Interviewer: The target is a protein adenylyltransferase from Methanomicrobiales: MMKIKDLPSEVRSNIIPHFQISSMWIFGSAIRDDYSEDSDIDLVVEFMPDARITLLTLASLQTDLERIFGRKVDLITRKAIDDFMNPIMRQEILSTMVRIYGS

The starting nanobody is: QVQLQESGGGLVQAGGSLRLSCAASGRTSSIEIMGWFRQAPGKEREFVAAIIISDGSTNYADSVKGRFTISRDNAKNTVYLQMNSLKPEDTAVYYCAAFTMSRTGRLSTYWGQGTQVTVSS

The predicted pose of the binder on its target:
């Protein structure tokens, strides 16, 4: 499982602690090694249980990730997958996403 | 897709005021937050102010609280940033941002091209 080899050091050392992220995954087109550098990045994030996550927190995180990756980042939380996504789409993401941080 | 058009930047003396506008067009029904960020030369882009579309609640960076006011015209999908008591430290390119959320919780951000605000002493 890919955990950290594709994760920029600024994300691991600054972003993850600052936003209290417990896990990150990629899914969609960003998984493929031979894919275009211009492709959007689809990320799933999960936060520590005691993190206070607001809509502004998510917007700030997305903004920082787009700066660091240098391309558009589509962000979704693990909670949104579990709580709001229909079962078919949820299964598709959960079965194909690749962990890049956490355990 | 969302497009953002900013206006209102310019040169102003310290202590003065400016009002920035940002008009959103396109698929505006998915917008959950509109806000302003700024970037000074050699610095990272920083949050300034945001307004949550659903309830009108606002948030401000500590450095601008009491001086800047974000507001919105629901009929025009336009947000404004009223900047009062301007300081040279407020000199930056100001960017409008719109944060959209899909029905499945997917968050995306759209940016304007930026408008220069220069505050002379």
């Amino acid at each position: 499982m890919m955990k950290i080899k594709d994760l920029p050091s600024e994300v691991r050392s600054n972003i993850i602690p600052h936003f209290q992220i417990s896990s990150m995954w990629i899914f969609g087109s960003a998984i493929r090694d031979d894919y275009s550098e211009d492709s959007d990045i689809d990320l799933v994030v999960e936060f520590m249980p005691d993190a206070r996550i607001t809509l502004l927190t998510l917007a700030s995180l997305q903004t920082d990730l787009e700066r660091i990756f240098g391309r558009k980042v589509d962000l979704i939380t693990r909670k949104a997958i579990d709580d709001f996504m229909n079962p078919i789409m949820r299964q598709e993401i959960l079965s194909t996403m690749v962990r890049i941080y956490g355990s | 897709q969302v497009q953002l058009q900013e206006s209102g930047g310019g040169l102003v003396q310290a202590g003065g005021s400016l009002r920035l506008s940002c008009a959103a067009s396109g698929r505006t029904s998915s917008i959950e937050i509109m806000g302003w960020f700024r970037q000074a030369p050699g610095k990272e882009r920083e949050f300034v102010a945001a307004i949550i579309i659903s309830d009108g609640s606002t948030n401000y960076a500590d450095s601008v609280k009491g001086r800047f006011t974000i507001s919105r015209d629901n009929a025009k999908n336009t947000v404004y940033l009223q900047m009062n008591s301007l300081k040279p430290e407020d000199t930056a390119v100001y960017y409008c941002a719109a944060f959209t959320m899909s029905r499945t919780g997917r968050l995306s951000t759209y940016w304007g091209q930026g408008t220069q605000v220069t505050v002379s002493s």

Designer: Every structure and binding effect discussed here is computed, with nothing measured.

Interviewer: Numbering each chain sequentially, what does N59E+R103L+Y110F do to the nanobody?

Designer: It is predicted to be harmless but no improvement, so the starting design remains the baseline. In CDR2, E59 touches target L56 as N59 does. In CDR3, position 103 gives up a faint contact with target F84, and position 110 still just grazes target K72.

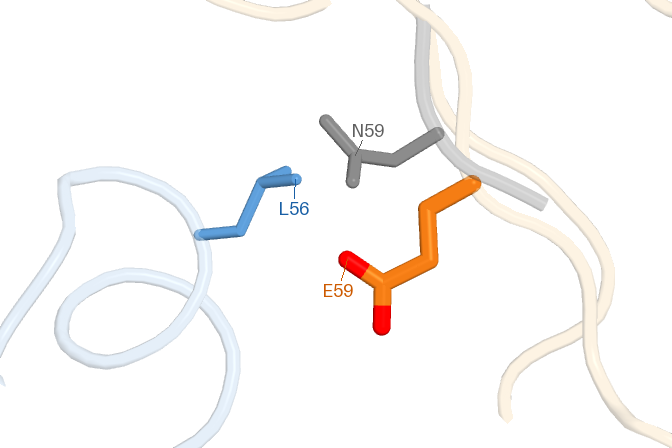
N59E beside target L56, with the old side chain gray, the new one orange and target residues blue. Here and below, any dashes link polar atoms that lie close in one sampled model; the description keeps to bonds found in a majority of the models.

Interviewer: What about I33T+R106I+L107F?

Designer: That is expected to hurt badly, leaving no reliable binding mode. In the baseline, I33 in CDR1 rests against target L55 and L56, R106 forms a salt bridge with target D42, and L107 lies against target L58, Q62 and L75. With all of these changed together, no single mutation can be blamed.

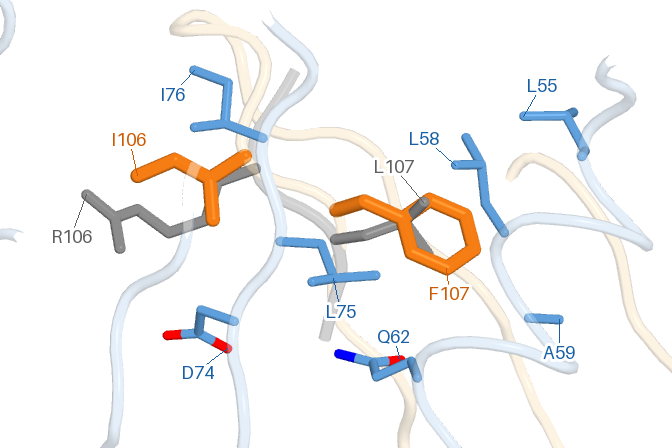
L107F and R106I near target L58, Q62, D74 and L75.

Interviewer: And L107F alone?

Designer: It is predicted to be helpful and becomes the baseline. F107 keeps leucine's contacts, including backbone hydrogen bonds to target Q62 and L75, and also reaches target A59. The larger ring probably fills this mostly nonpolar site between helix and strand better. It also suggests that the previous setback involves I33T or R106I.

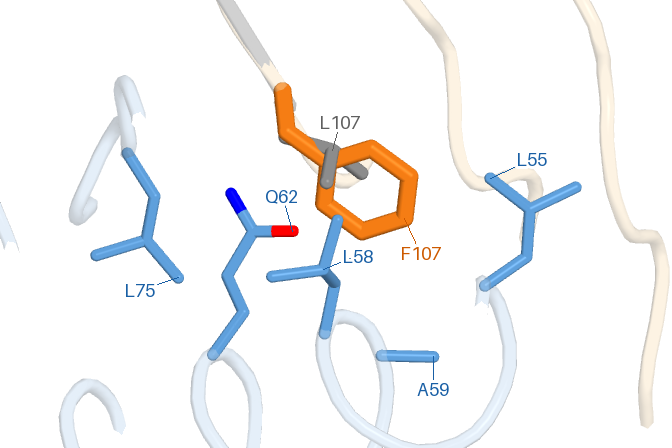
L107F among target L55, L58, A59, Q62 and L75.

Interviewer: What happens with S108R, next door?

Designer: This mutation is expected to hurt. Serine's hydrogen bond to target D74 becomes a salt bridge, which sounds attractive, but the nanobody's R106 no longer packs against D74, and its I52 loses target L56. A second long, positive side chain may crowd that spot. We keep serine.

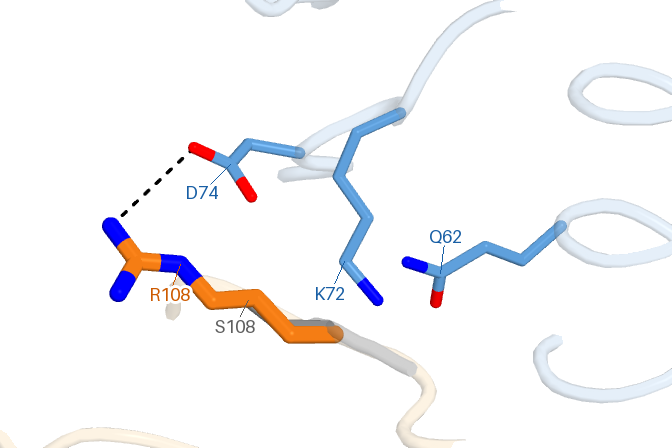
S108R near target Q62, K72 and D74.

Interviewer: How does S57R+T100V+S108R compare?

Designer: It is predicted to be very harmful, and the nanobody cannot be placed with confidence. Neither S57 in CDR2 nor T100 in CDR3 holds a steady contact in the baseline. S108R is already unfavorable alone, but the larger drop suggests that the others contribute.

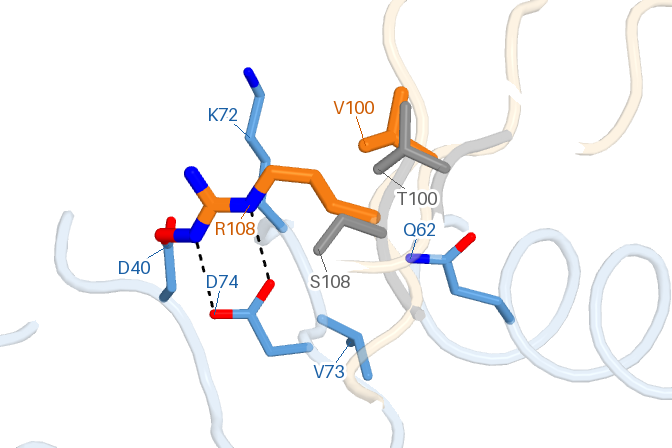
S108R and T100V, with target Q62, K72, V73 and D74.

Interviewer: Suppose the step is I33W+F99N+Y110F.

Designer: Expect it to hurt severely, with no dependable model of the complex. Tryptophan may be too bulky where I33 meets target L55 and L56, while asparagine removes the CDR3 ring that covers target A59 and T63. Y110 only brushes target K72. These effects cannot be separated here.

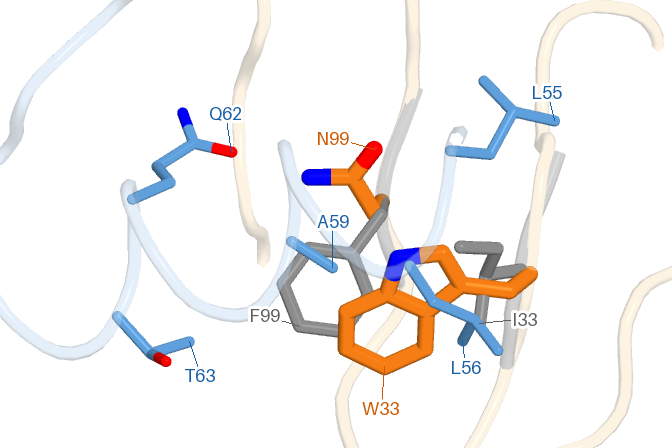
I33W and F99N, overlaid on the baseline pose, near target L55, L56, A59 and T63.

Interviewer: What does T100V do by itself?

Designer: It is predicted to be harmful. Neither side chain makes steady contact with the target, although the nanobody's I52 loses target L56. The contacts do not really explain this; perhaps the threonine hydroxyl helps shape CDR3.

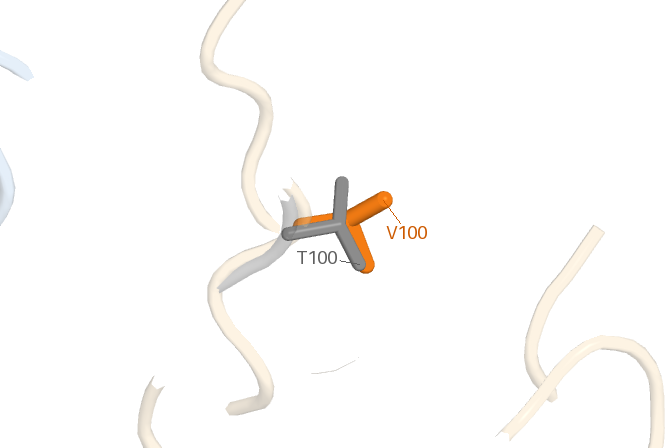
T100V, with no target residue close enough to be drawn.

Interviewer: And F107E?

Designer: That is expected to hurt greatly, and no convincing pose remains. It swaps the ring lying against target L58, A59 and L75 for a carboxylate. Burying a charge among nonpolar groups is costly, which probably explains why both leucine and phenylalanine do better.

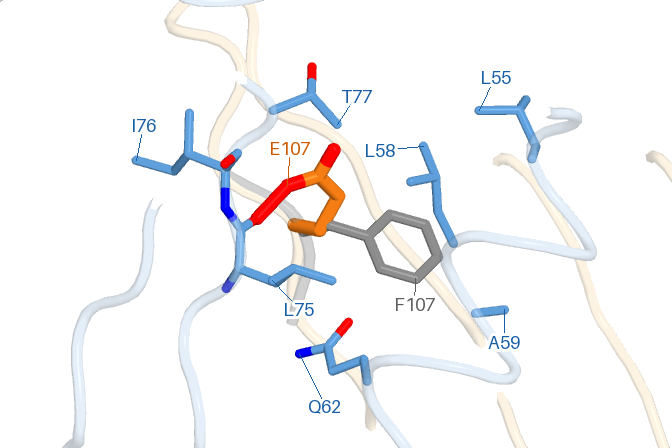
F107E among target L58, A59, Q62 and L75.

Interviewer: How does F99L fare?

Designer: The prediction is that it is very harmful, leaving the binding mode uncertain. F99 lies against A59 and T63 on a target helix. Leucine is hydrophobic too, so the ring's size or flat shape seems to matter, whether for that contact or for supporting CDR3.

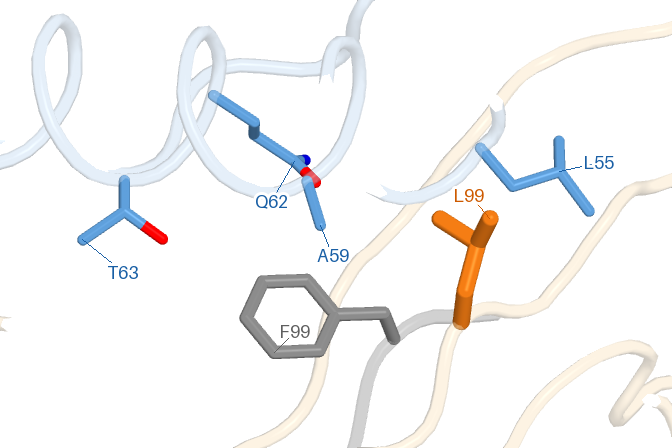
F99L near target L55, A59, Q62 and T63.

Interviewer: What about R106N+F107L+Y110R?

Designer: Together they are expected to hurt considerably. N106 still touches target I76 but loses arginine's salt bridges to target D42 and D74. L107 keeps its backbone hydrogen bonds but stops packing against target Q62 and L75. R110 brings a positive charge near target K72. Each is a plausible cost.

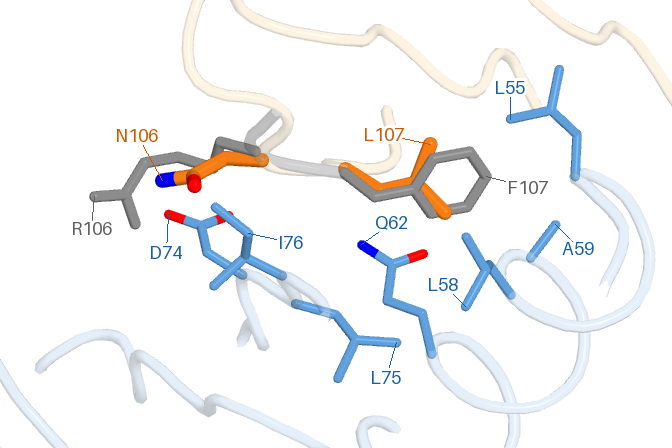
F107L and R106N near target L58, Q62, D74, L75 and I76.

Interviewer: Over in CDR2, what does I52S do?

Designer: It is predicted to be highly harmful, with no trustworthy placement on the target. I52 sits against target L56, and a small, polar serine would probably leave that leucine less covered. Even this modest hydrophobic contact appears important.

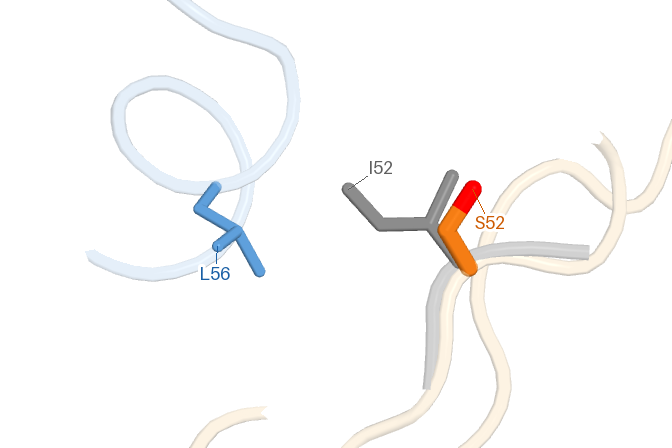
I52S, overlaid on the baseline pose, beside target L56.

Interviewer: And T104F+R106W+T109K?

Designer: This step is expected to help greatly, and all three mutations enter the baseline. F104 reaches target M85 as well as M89, and aromatic rings pair well with methionine. W106 gives up the salt bridges but spreads across target F27, D42, D74, L75 and I76. K109 keeps a hydrogen bond to target Q62, adds one to T63 and forms a salt bridge with E66.

Some contacts disappear, including the backbone hydrogen bonds from position 109 to target K72 and from F107 to target Q62. Broader packing and the new charge pair probably outweigh those losses, though no mutation can be credited individually.

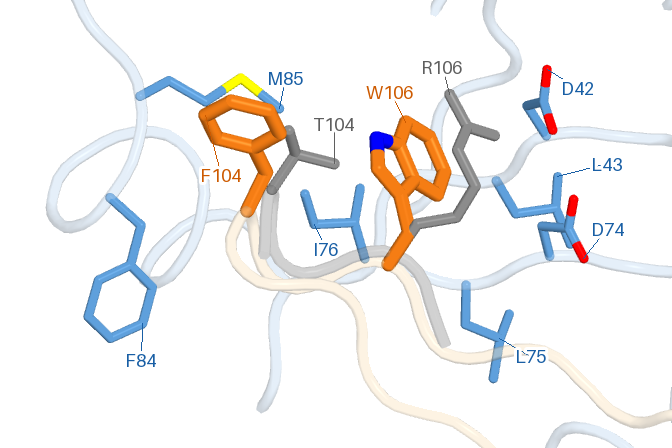
R106W and T104F near target D42, D74, L75, I76 and M85.

Interviewer: What comes of R103A+G105N+F107L?

Designer: It is predicted to be very harmful, and the complex no longer models reliably. R103 only skims target F84, while G105 lies lightly against target L75, I76 and A80, where a side chain may not fit. F107L also undoes an earlier gain, so the blame may be shared.

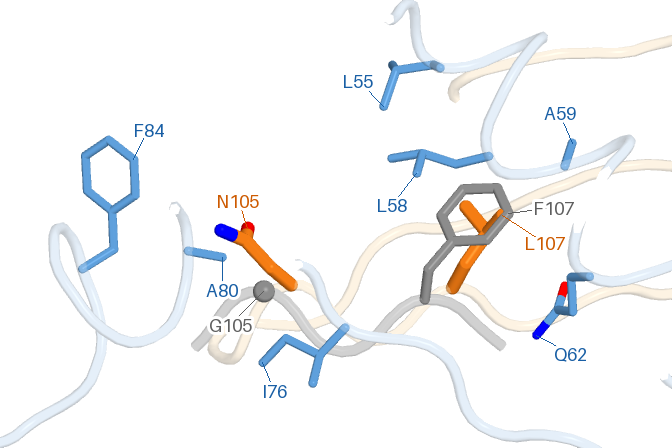
F107L and G105N near target L58, Q62, I76, A80 and F84.

Interviewer: How about M101E+F104T+W106R?

Designer: That combination is expected to hurt a lot. T104 loses target M85. R106 regains its salt bridges to target D42 and D74 but loses F27 and L75. Since K109 is still present, this hints that the rings matter. However, E101 also puts a charge near target L55, which clouds the comparison.

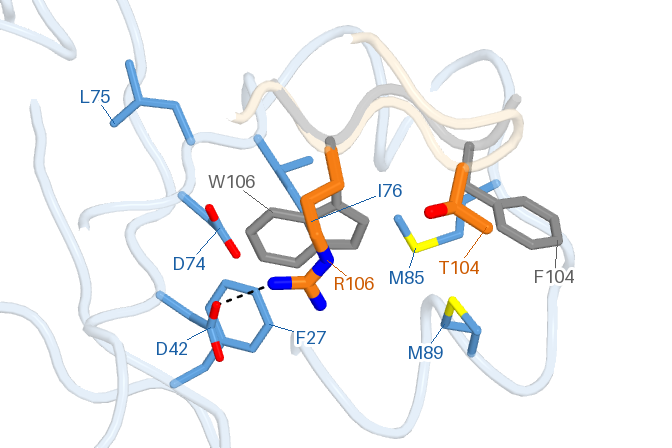
W106R and F104T near target F27, D42, D74, L75, M85 and M89.

Interviewer: And G105Q alone?

Designer: A very harmful change, by prediction, with no credible pose. Glycine sits close to target L75, I76 and A80. Glutamine may clash there or disfavor a bend in CDR3 that glycine allows. Either explanation also fits the step containing G105N.

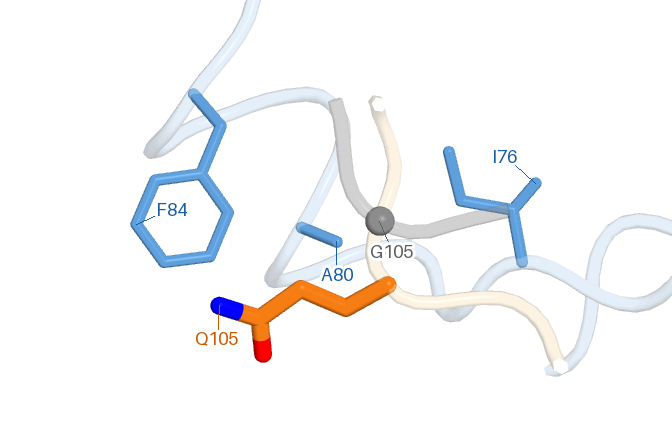
G105Q, overlaid on the baseline pose, near target I76, A80 and F84.

Interviewer: What does F99L+W106H+F107M do?

Designer: It is expected to hurt heavily, again without a settled binding mode. Histidine offers less surface than tryptophan to target F27 and I76, and methionine replaces the ring against target L58 and L75 with a flexible chain. F99L is very unfavorable alone in an earlier baseline, so the other mutations cannot be judged.

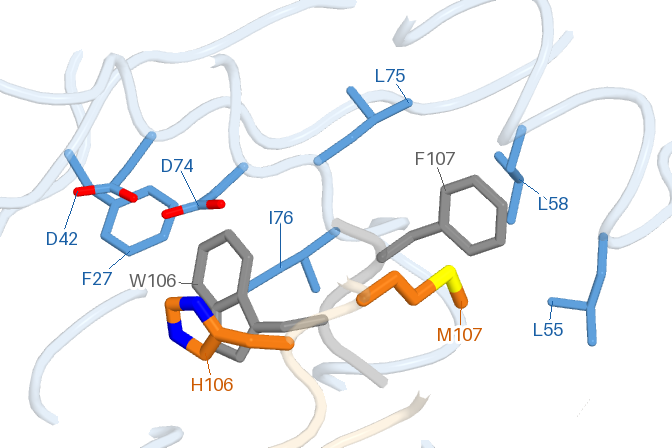
F107M and W106H near target F27, D42, L58, D74 and L75.

Interviewer: Which design is best overall?

Designer: The one carrying T104F+R106W+L107F+T109K, which has a confidently modelled interface and is predicted to bind far better than the start: QVQLQESGGGLVQAGGSLRLSCAASGRTSSIEIMGWFRQAPGKEREFVAAIIISDGSTNYADSVKGRFTISRDNAKNTVYLQMNSLKPEDTAVYYCAAFTMSRFGWFSKYWGQGTQVTVSS

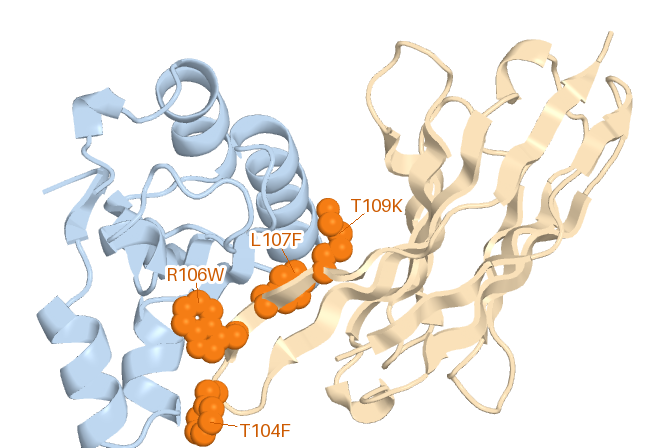
The final complex, with the target pale blue, the nanobody pale orange and side chains that differ from the start as orange spheres.

Interviewer: So what does this target want from a binder?

Designer: The predictions favor an aromatic-rich CDR3 covering its helices and adjacent strand. That means F107 against target L58, A59, Q62 and L75, with a backbone hydrogen bond to L75, and F99 against target A59. As a group, they also favor F104 on target M85 and M89, W106 across target F27, D74 and I76, and K109 paired with target E66.

Around that core, the favored design keeps hydrophobic I33 and I52 on the target's L55 and L56 patch, a small hydrogen-bonding S108 at target D74, and G105 and T100 within the loop. Framework F37 and W111 meet target T63 and E66, respectively.

The predictions argue against a negative charge at nanobody position 107, leucine at 99, serine at 52, valine at 100, and a bulky side chain at 105. They also disfavor arginine at 108, even though it makes a salt bridge.